# Tuning a minibinder against 4,5-dihydroxyphthalate decarboxylase

The target, 4,5-dihydroxyphthalate decarboxylase from Burkholderiales (possibly one domain of it): MSQPSIRIAVGDYDRTRALVDGSVGVEGFETRFATGDLEAIFSQAFQTAEYEVTELSFSNFLIASVRGGCPYVALPIFPSRSFRHSAIYVRAGSGIATPAGLAGKRIGLREYSNTVALVARGMLSDEYGFDPGSCAWFAGDVDHVERDTIDPRNWPKGVNIQAVRGRTLSSMMEAGQLDALIAYTPPAIFGRAGVGRLFPDWRDVEKDYYARTRRFPIMHVIALRRDVAEANPGLPKALLAAFNQAKQVAQDRLAIHQALPVMLPWMQAEAESTQALMGQDFWPYGFEANRDMIETQIRWSHEQGLIPRRPAAEELFPGW

The starting binder, 64 residues long: VYLMNYNLADDEDLEELFDYLDENFDGDYDEFRDAIEEARDEADGNPAKTFLAARAALKELGAL

Co-folded model of the target and the binder:
């Protein structure tokens, strides 16, 4: 008798590689993986919900879940996490020297509702009293034409947000038409035209943020289609176990000193420093381990007007 | 179109979807509307089941 087959769309990461290459299996299931461009994976999920299991942007999943009719529930599996102090770039001529200087400014970003922007705004609000409503926001392509993922239905009322088409945000910033950018990849103008990070000491600031709050922001979540979850009650726990095992394979490789598995000569020093600050499992999966971060990001979404009510975390993560 | 951004079991969201389609695409969407409304009836108004039934019907029509 053949095992049930499920298709899983997930980014190409060290912590998922052992699942994709088949060295770690999902007990009781045959799995087929699609890996690649994350925006394509998210777009496929939001258009068709084709894959039984898929990686999703946390913010856009939360918005869809609260709106209702979302065919996915979340598993407490977080293949992408990042601090976002380093994602904020400023133009020297803008007069922005501190987070307070962002007030009233013109800020570009890929999409107002995406998780990078949610987290950057939430962190700035909590730590520095930032009010997103004081700014003019420009959503568009940062450096080159990309997939059009802008959806104004997701934008809060009463915030000045506009779509930019036919030009890049970097070109606007170089022309002095933007004061700051929130970008998950350094923009092409970074390091020239007076463009630098809002937090030039971003590593120390991010480490201090974690030391004080114990928060490590979630970017992406693994989601399971509801019909598949209903048909396979053991699948959620089997997936968590398999993803944890694959993550453990990747974490064990960071300890290999004999022949470096990553092209970074001081990778061991970074791994040791990370473990000293964040613990042996510095990339935790699991609902209770992440409850505070999940609830914080839900609060940020509600405070920023992206969702009209504040759901309990269990609504997104039923059965955990 | 990002169907997951619409609650297909909600009348207001469904109207917004069809307004968006009418404004941005040429075509007759009567079969598409009928398929979604049948899915709502089949799912007895359950939002997530409506999405899944509508998805199946829309694939059959070649709309996805």
């Amino acid at each position: 008798m053949s095992q049930p087959s499920i298709r899983i769309a997930v980014g190409d990461y060290d912590r998922t590689r052992a699942l994709v290459d088949g060295s770690v299996g999902v007990e009781g299931f045959e799995t087929r993986f699609a890996t690649g461009d994350l925006e394509a994976i998210f777009s496929q999920a939001f258009q068709t919900a084709e894959y039984e299991v898929t990686e999703l942007s946390f913010s856009n999943f939360l918005i869809a879940s609260v709106r209702g009719g979302c065919p996915y529930v979340a598993l407490p599996i977080f293949p992408s996490r990042s601090f976002r102090h380093s994602a904020i770039y400023v133009r020297a001529g803008s007069g922005i020297a501190t987070p307070a200087g962002l007030a009233g400014k013109r800020i570009g970003l890929r999409e107002y509702s995406n998780t990078v922007a949610l987290v950057a705004r939430g962190m700035l609000s909590d730590e520095y009293g930032f009010d997103p409503g004081s700014c003019a926001w420009f959503a568009g392509d940062v450096d080159h034409v990309e997939r059009d993922t802008i959806d104004p239905r997701n934008w809060p009322k009463g915030v000045n947000i506009q779509a930019v088409r036919g030009r890049t945000l970097s070109s606007m910033m170089e022309a002095g038409q933007l004061d700051a950018l929130i970008a998950y990849t350094p923009p092409a103008i970074f390091g020239r035209a007076g463009v630098g990070r809002l937090f030039p000491d971003w590593r120390d600031v991010e480490k201090d943020y974690y030391a004080r709050t114990r928060r490590f922001p979630i970017m992406h979540v693994i989601a399971l289609r509801r019909d598949v979850a209903e048909a396979n009650p053991g699948l959620p726990k089997a997936l968590l176990a398999a993803f944890n095992q694959a993550k453990q394979v990747a974490q064990d490789r960071l300890a290999i000193h004999q022949a470096l598995p990553v092209m970074l000569p001081w990778m061991q020093a970074e791994a040791e420093s990370t473990q000293a600050l964040m613990g042996q499992d510095f990339w935790p999966y699991g609902f209770e381990a992440n409850r505070d971060m999940i609830e914080t990001q839900i609060r940020w979404s509600h405070e920023q007007g992206l969702i009209p009510r504040r759901p309990a975390a269990e609504e997104l993560f039923p059965g955990w | 179109v990002y169907l997951m951004n619409y609650n297909l079991a909600d009348d207001e969201d469904l109207e917004e979807l069809f307004d968006y389609l009418d404004e941005n695409f040429d075509g007759d969407y009567d079969e598409f509307r009928d398929a979604i409304e049948e899915a709502r009836d089949e799912a007895d108004g359950n939002p997530a089941k409506t999405f899944l039934a509508a998805r199946a019907a829309l694939k059959e029509l070649g709309a996805l």

The site included target residues Ser43 to Glu50 and Ala64 to Tyr72, along with Asp151, Arg153 and the stretch around Arg225. The binder met it with its N-terminal loop and its first and third helices. All structures and effects on binding described here were computed from predicted interfaces, and none was measured.

## 1. Arginine in place of Leu3

Leu3, in the binder's N-terminal loop, formed a backbone-to-backbone hydrogen bond with target Phe46. The mutant came out behind the starting design in the prediction and could not be docked with confidence. Arginine has the same backbone groups, so the contacts did not explain the loss.

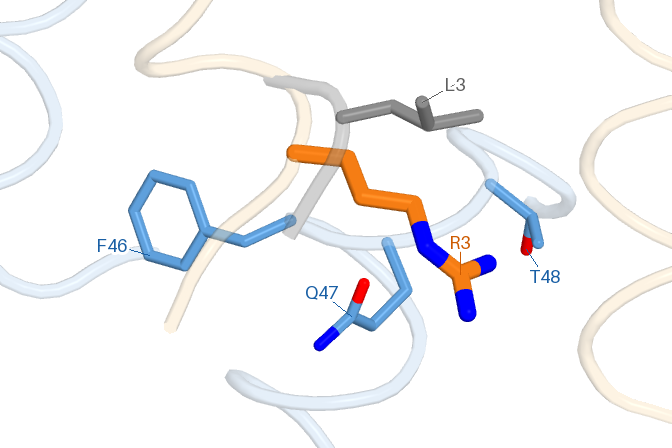
Arginine (orange) in place of Leu3 (gray), with target Phe46, Gln47 and Thr48 (blue). Throughout, dashed lines are the polar contacts of just the one model drawn; only those that persist from model to model count as bonds in the text.

## 2. Phenylalanine in place of Asn7

Binder Asn7, further along the loop, hydrogen-bonded to the backbone of target Arg67 and lay against Arg67 and Gly68. The substitution brought a large predicted loss. No reliable pose emerged, perhaps because a bulky ring cannot replace a small amide that bonds to exposed backbone.

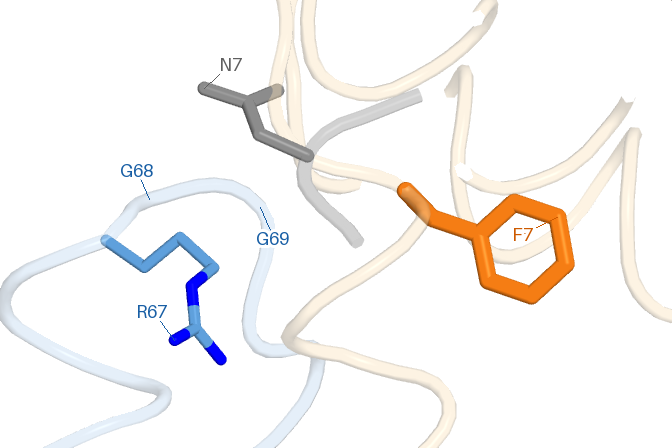
Phenylalanine in place of Asn7, overlaid on the earlier pose, with target Arg67, Gly68 and Gly69.

## 3. Phenylalanine in place of Tyr6

The binder's loop residue Tyr6 rested against target Arg153. Removing its hydroxyl was predicted to diminish binding. Phenylalanine still touched Arg153, but the salt bridge between binder Arg55 and target Glu50 disappeared, suggesting an indirect effect on how the binder sat.

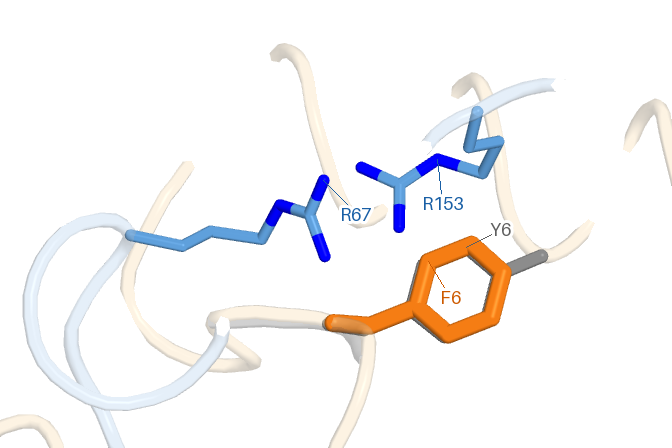
Phenylalanine in place of Tyr6, with target Arg67 and Arg153.

## 4. Methionine in place of Arg55

From the binder's third helix, Arg55 packed against target Thr48 and Ala49, hydrogen-bonded to their backbone and paired with Glu50, while lying near the like-charged Arg225. The modelled interaction got weaker. Methionine kept only the Thr48 packing, so the lost polar bonds probably outweighed any relief from repulsion.

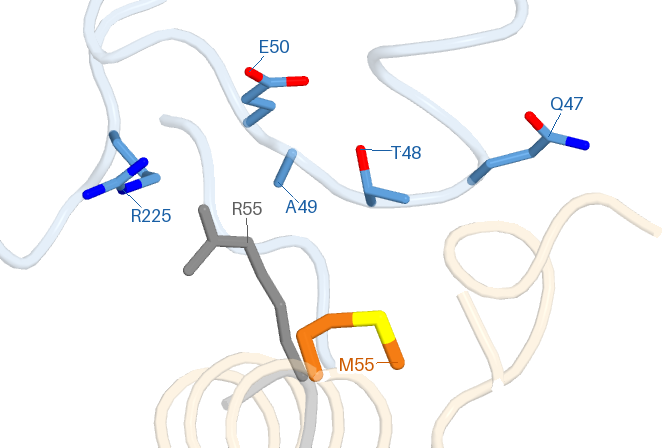
Methionine in place of Arg55, with target Thr48, Ala49, Glu50 and Arg225.

## 5. Asparagine in place of Leu3

A small polar side chain replaced the binder leucine whose backbone bonded to target Phe46. This mutant ranked far lower, and its placement was uncertain. With arginine also unfavorable, leucine may have helped shape the loop.

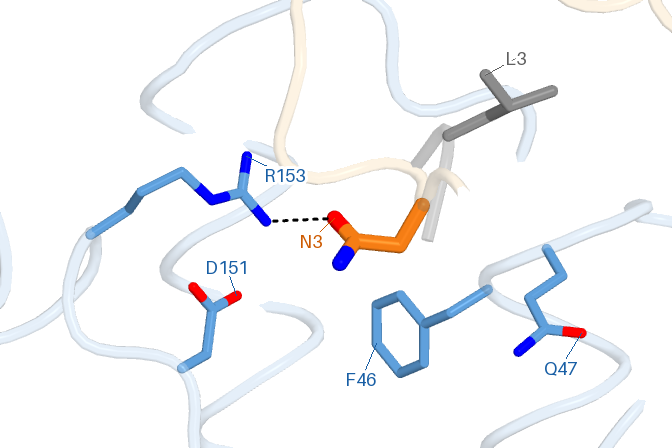
Asparagine in place of Leu3, with target Phe46, Gln47, Asp151 and Arg153.

## 6. Tryptophan in place of Met4

Binder Met4 made a second backbone hydrogen bond with target Phe46 and nestled among Phe46, Ala64, Cys70, Pro71 and Tyr72. Predicted binding fell sharply. The mutant found no dependable pose, probably because a pocket that suited flexible methionine could not hold a rigid double ring.

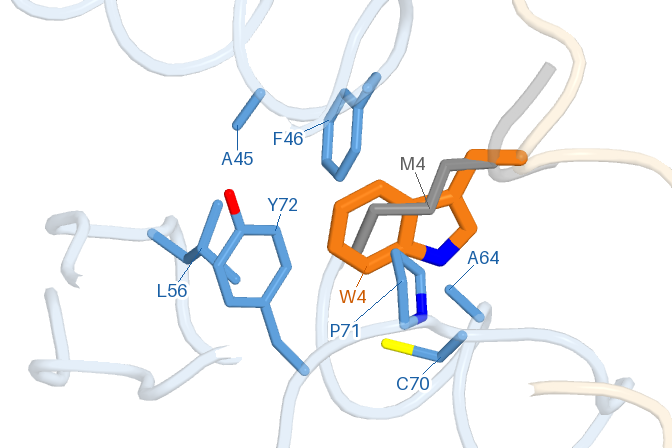
Tryptophan in place of Met4, with target Phe46, Ala64, Cys70, Pro71 and Tyr72.

## 7. Lysine in place of Tyr2

Near the binder's N-terminus, Tyr2 hydrogen-bonded to target Ser43 and packed against Ser43, Phe46 and Gln47. The substitution was predicted to boost binding, and this mutant became the running best. Lysine kept only the Phe46 contact. Its positive charge may have suited the nearby target residues Asp148 and Asp151, although no salt bridge appeared in this model.

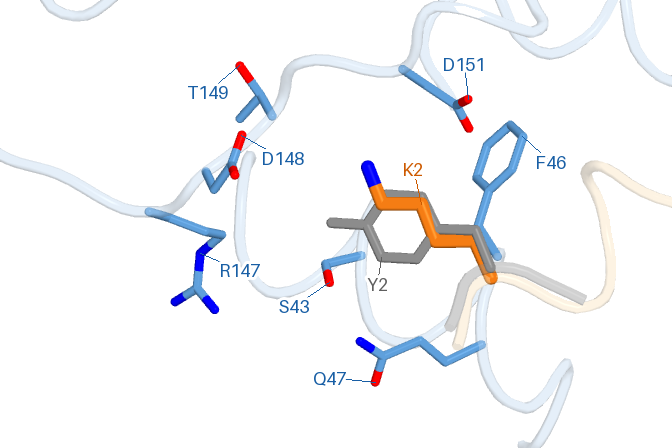
Lysine in place of Tyr2, with target Ser43, Phe46, Gln47, Asp148 and Asp151.

## 8. Lysine in place of Glu16

Glu16, on the binder's first helix, formed a salt bridge with target Arg153. Reversing its charge gave a predicted loss against the running best. Lysine made no lasting target contact, consistent with an attraction having turned into a repulsion.

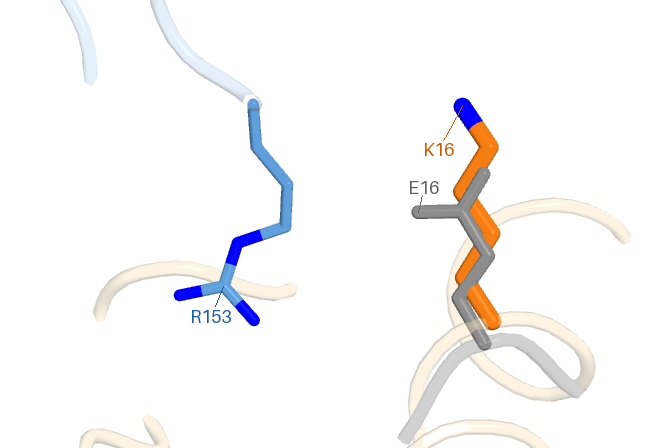
Lysine in place of Glu16, with target Arg153.

## 9. Tyrosine in place of Met4

A single aromatic ring replaced the binder methionine in the pocket between target Phe46 and Pro71. The mutant came out far behind in the prediction. Like tryptophan, tyrosine yielded no trustworthy pose, strengthening the inference that the pocket needed a slender side chain.

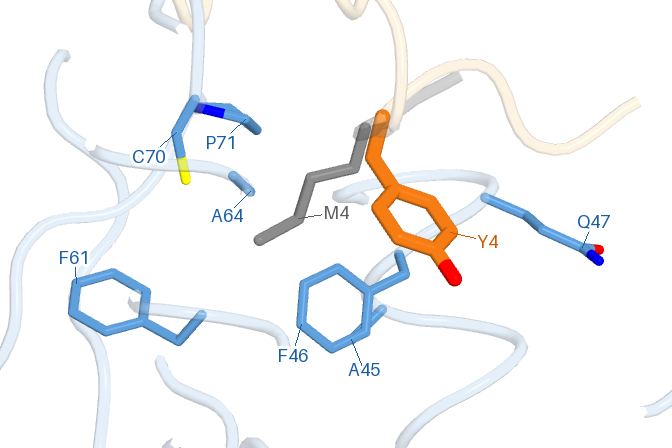
Tyrosine in place of Met4, with target Phe46, Ala64, Cys70 and Pro71.

## 10. Isoleucine in place of Leu3

Binder Leu3, the backbone partner of target Phe46, was exchanged for its isomer. The modelled interaction got much weaker. The backbone bond survived, but binder Asn7 no longer packed against target Arg67. Hydrophobicity alone was apparently insufficient, and leucine's particular shape may have helped position the loop.

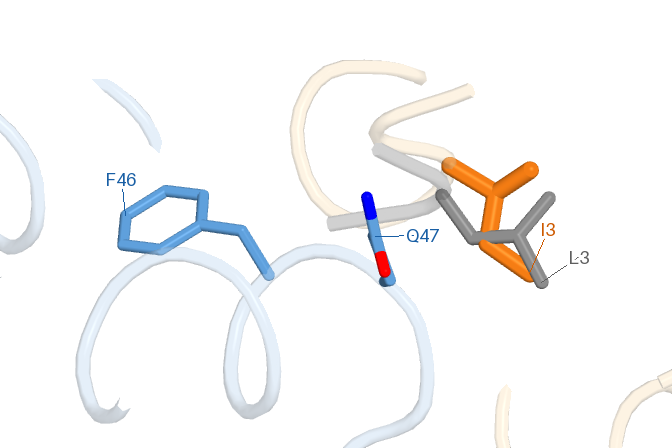
Isoleucine in place of Leu3, with target Phe46 and Gln47.

## 11. Leucine in place of Lys2

In the running best, binder Lys2 lay against target Phe46. The leucine mutant ranked lower. It touched Phe46 too, so the difference plausibly came from losing the positive charge.

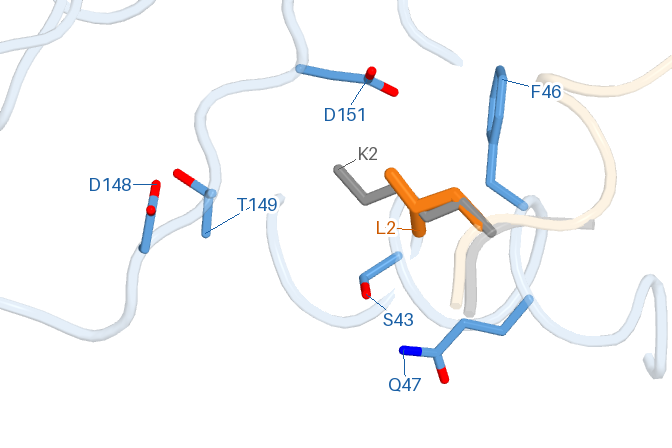
Leucine in place of Lys2, with target Phe46, Asp148 and Asp151.

## 12. Isoleucine in place of Lys2

The same binder lysine, alongside target Phe46, gave way to a beta-branched residue. A large predicted loss followed. Isoleucine still reached Phe46, but binder Leu3 lost its backbone bond to that residue and binder Asn5 lost its packing there. Besides removing the charge, branching close to the backbone may have distorted the loop.

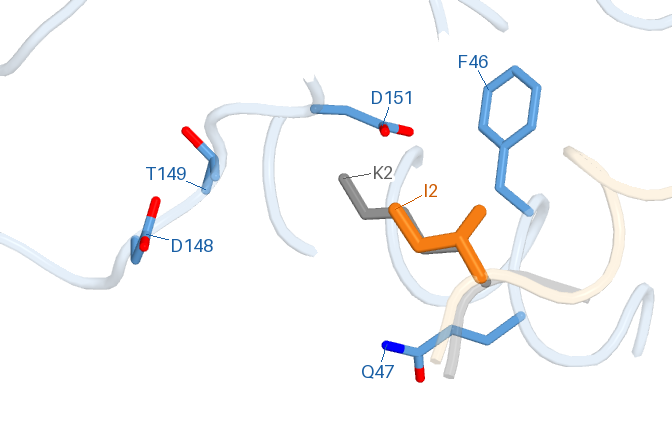
Isoleucine in place of Lys2, with target Phe46, Gln47 and Asp151.

## 13. Serine in place of Pro47

Pro47, at the start of the binder's third helix, packed against target Gly69 and Arg226. Serine was predicted to diminish binding greatly. It retained only Gly69, and binder Asn5 lost contact with target Phe46. Proline's ring probably supplied both packing surface and rigidity.

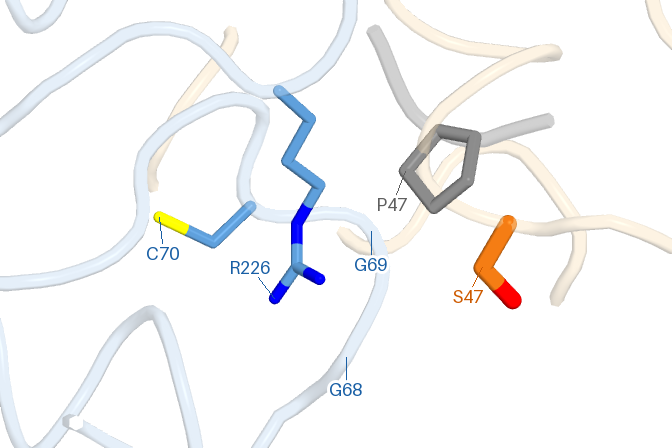
Serine in place of Pro47, with target Gly68, Gly69, Cys70 and Arg226.

## 14. Tyrosine in place of Glu37

Glu37, on the binder's second helix, had no consistent contact with the target. The mutant came out ahead in the prediction and became the running best, retaining Lys2. Tyrosine made no consistent contact either, leaving the gain without a direct explanation.

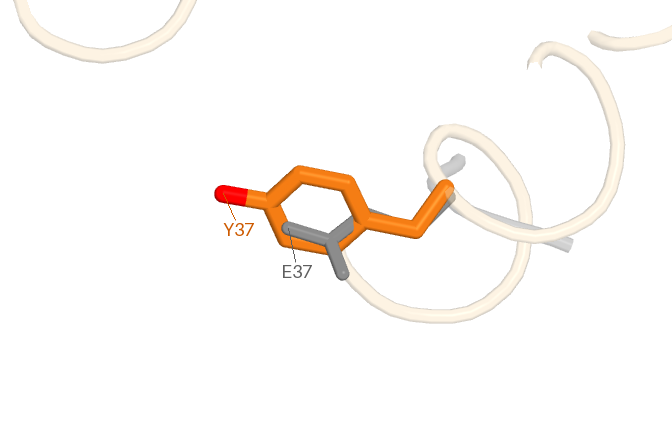
Tyrosine in place of Glu37, with no target residue near enough to draw.

## 15. Tryptophan in place of Lys2

In the updated running best, binder Lys2 touched target Phe46 and also formed a salt bridge with Asp151. Tryptophan ranked far lower. It restored the original tyrosine's contacts, packing against Ser43, Phe46 and Gln47 and hydrogen-bonding to Ser43, but gave up the salt bridge. All the variants at this position fitted the idea that a flexible, positive side chain mattered more than extra packing.

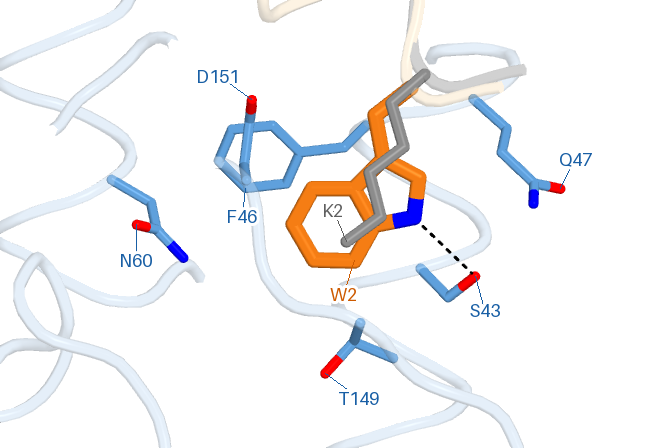
Tryptophan in place of Lys2, with target Ser43, Phe46, Gln47 and Asp151.

## 16. Alanine in place of Phe18

Phe18, on the binder's first helix, did not regularly touch the target. The modelled interaction got stronger, and the substitution was kept. Alanine also stayed clear of the target, but new hydrogen bonds linked binder Lys2 and Asn7 to the backbone of target Thr149 and Gly69, respectively, and binder Asn46 to target Glu230. Meanwhile, binder Leu52 left target Pro71 and Asp227, and binder Arg55 lost its bond to the backbone of target Thr48. Removing the ring may have let the binder settle differently.

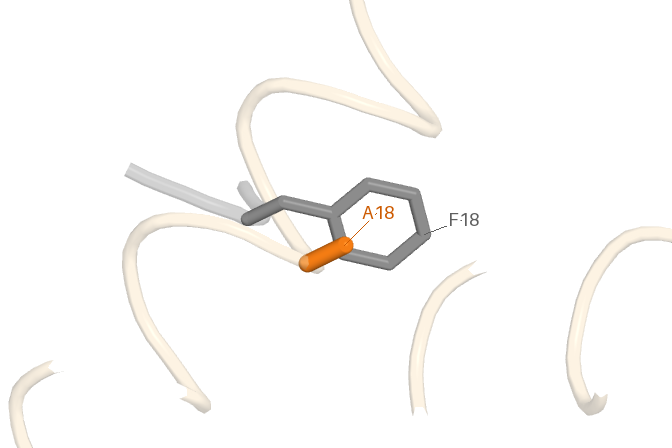
Alanine in place of Phe18, with no target residue near enough to draw.

## The resulting design

The best design overall carried Lys2, Ala18 and Tyr37: VKLMNYNLADDEDLEELADYLDENFDGDYDEFRDAIYEARDEADGNPAKTFLAARAALKELGAL

It ranked far above the starting design, and its interface was predicted with confidence.

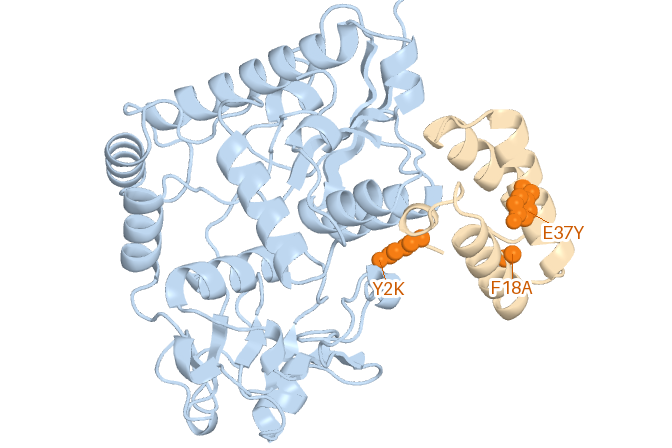
The final complex, with the target in pale blue, the binder in pale orange and the substituted side chains as orange spheres.

## What this target wants from a binder

The predictions favor a loop whose residues 3 and 4 pair with the backbone of target Phe46, while a slender methionine at position 4 fills the neighboring pocket. They also favor lysine at binder position 2, near target Thr149 and Asp151, leucine at 3, and asparagine at 7 to bond with the backbone of target Arg67 and Gly69.

Target Arg153 appears to want acidic partners, supplied by binder Asp13 and Glu16 (only the latter was varied), with Tyr6 alongside. On the binder's third helix, proline was preferred at 47, against target Gly69 and Arg226. Arginine beat methionine at 55, although it kept only its packing against target Thr48 in the final model.

The predictions argue against aromatic rings at binder positions 4 and 7, hydrophobic residues at 2, positive charge at 16, and even conservative swaps at 3 and 6. Positions outside the interface deserve attention too, since two of the three predicted gains arose there.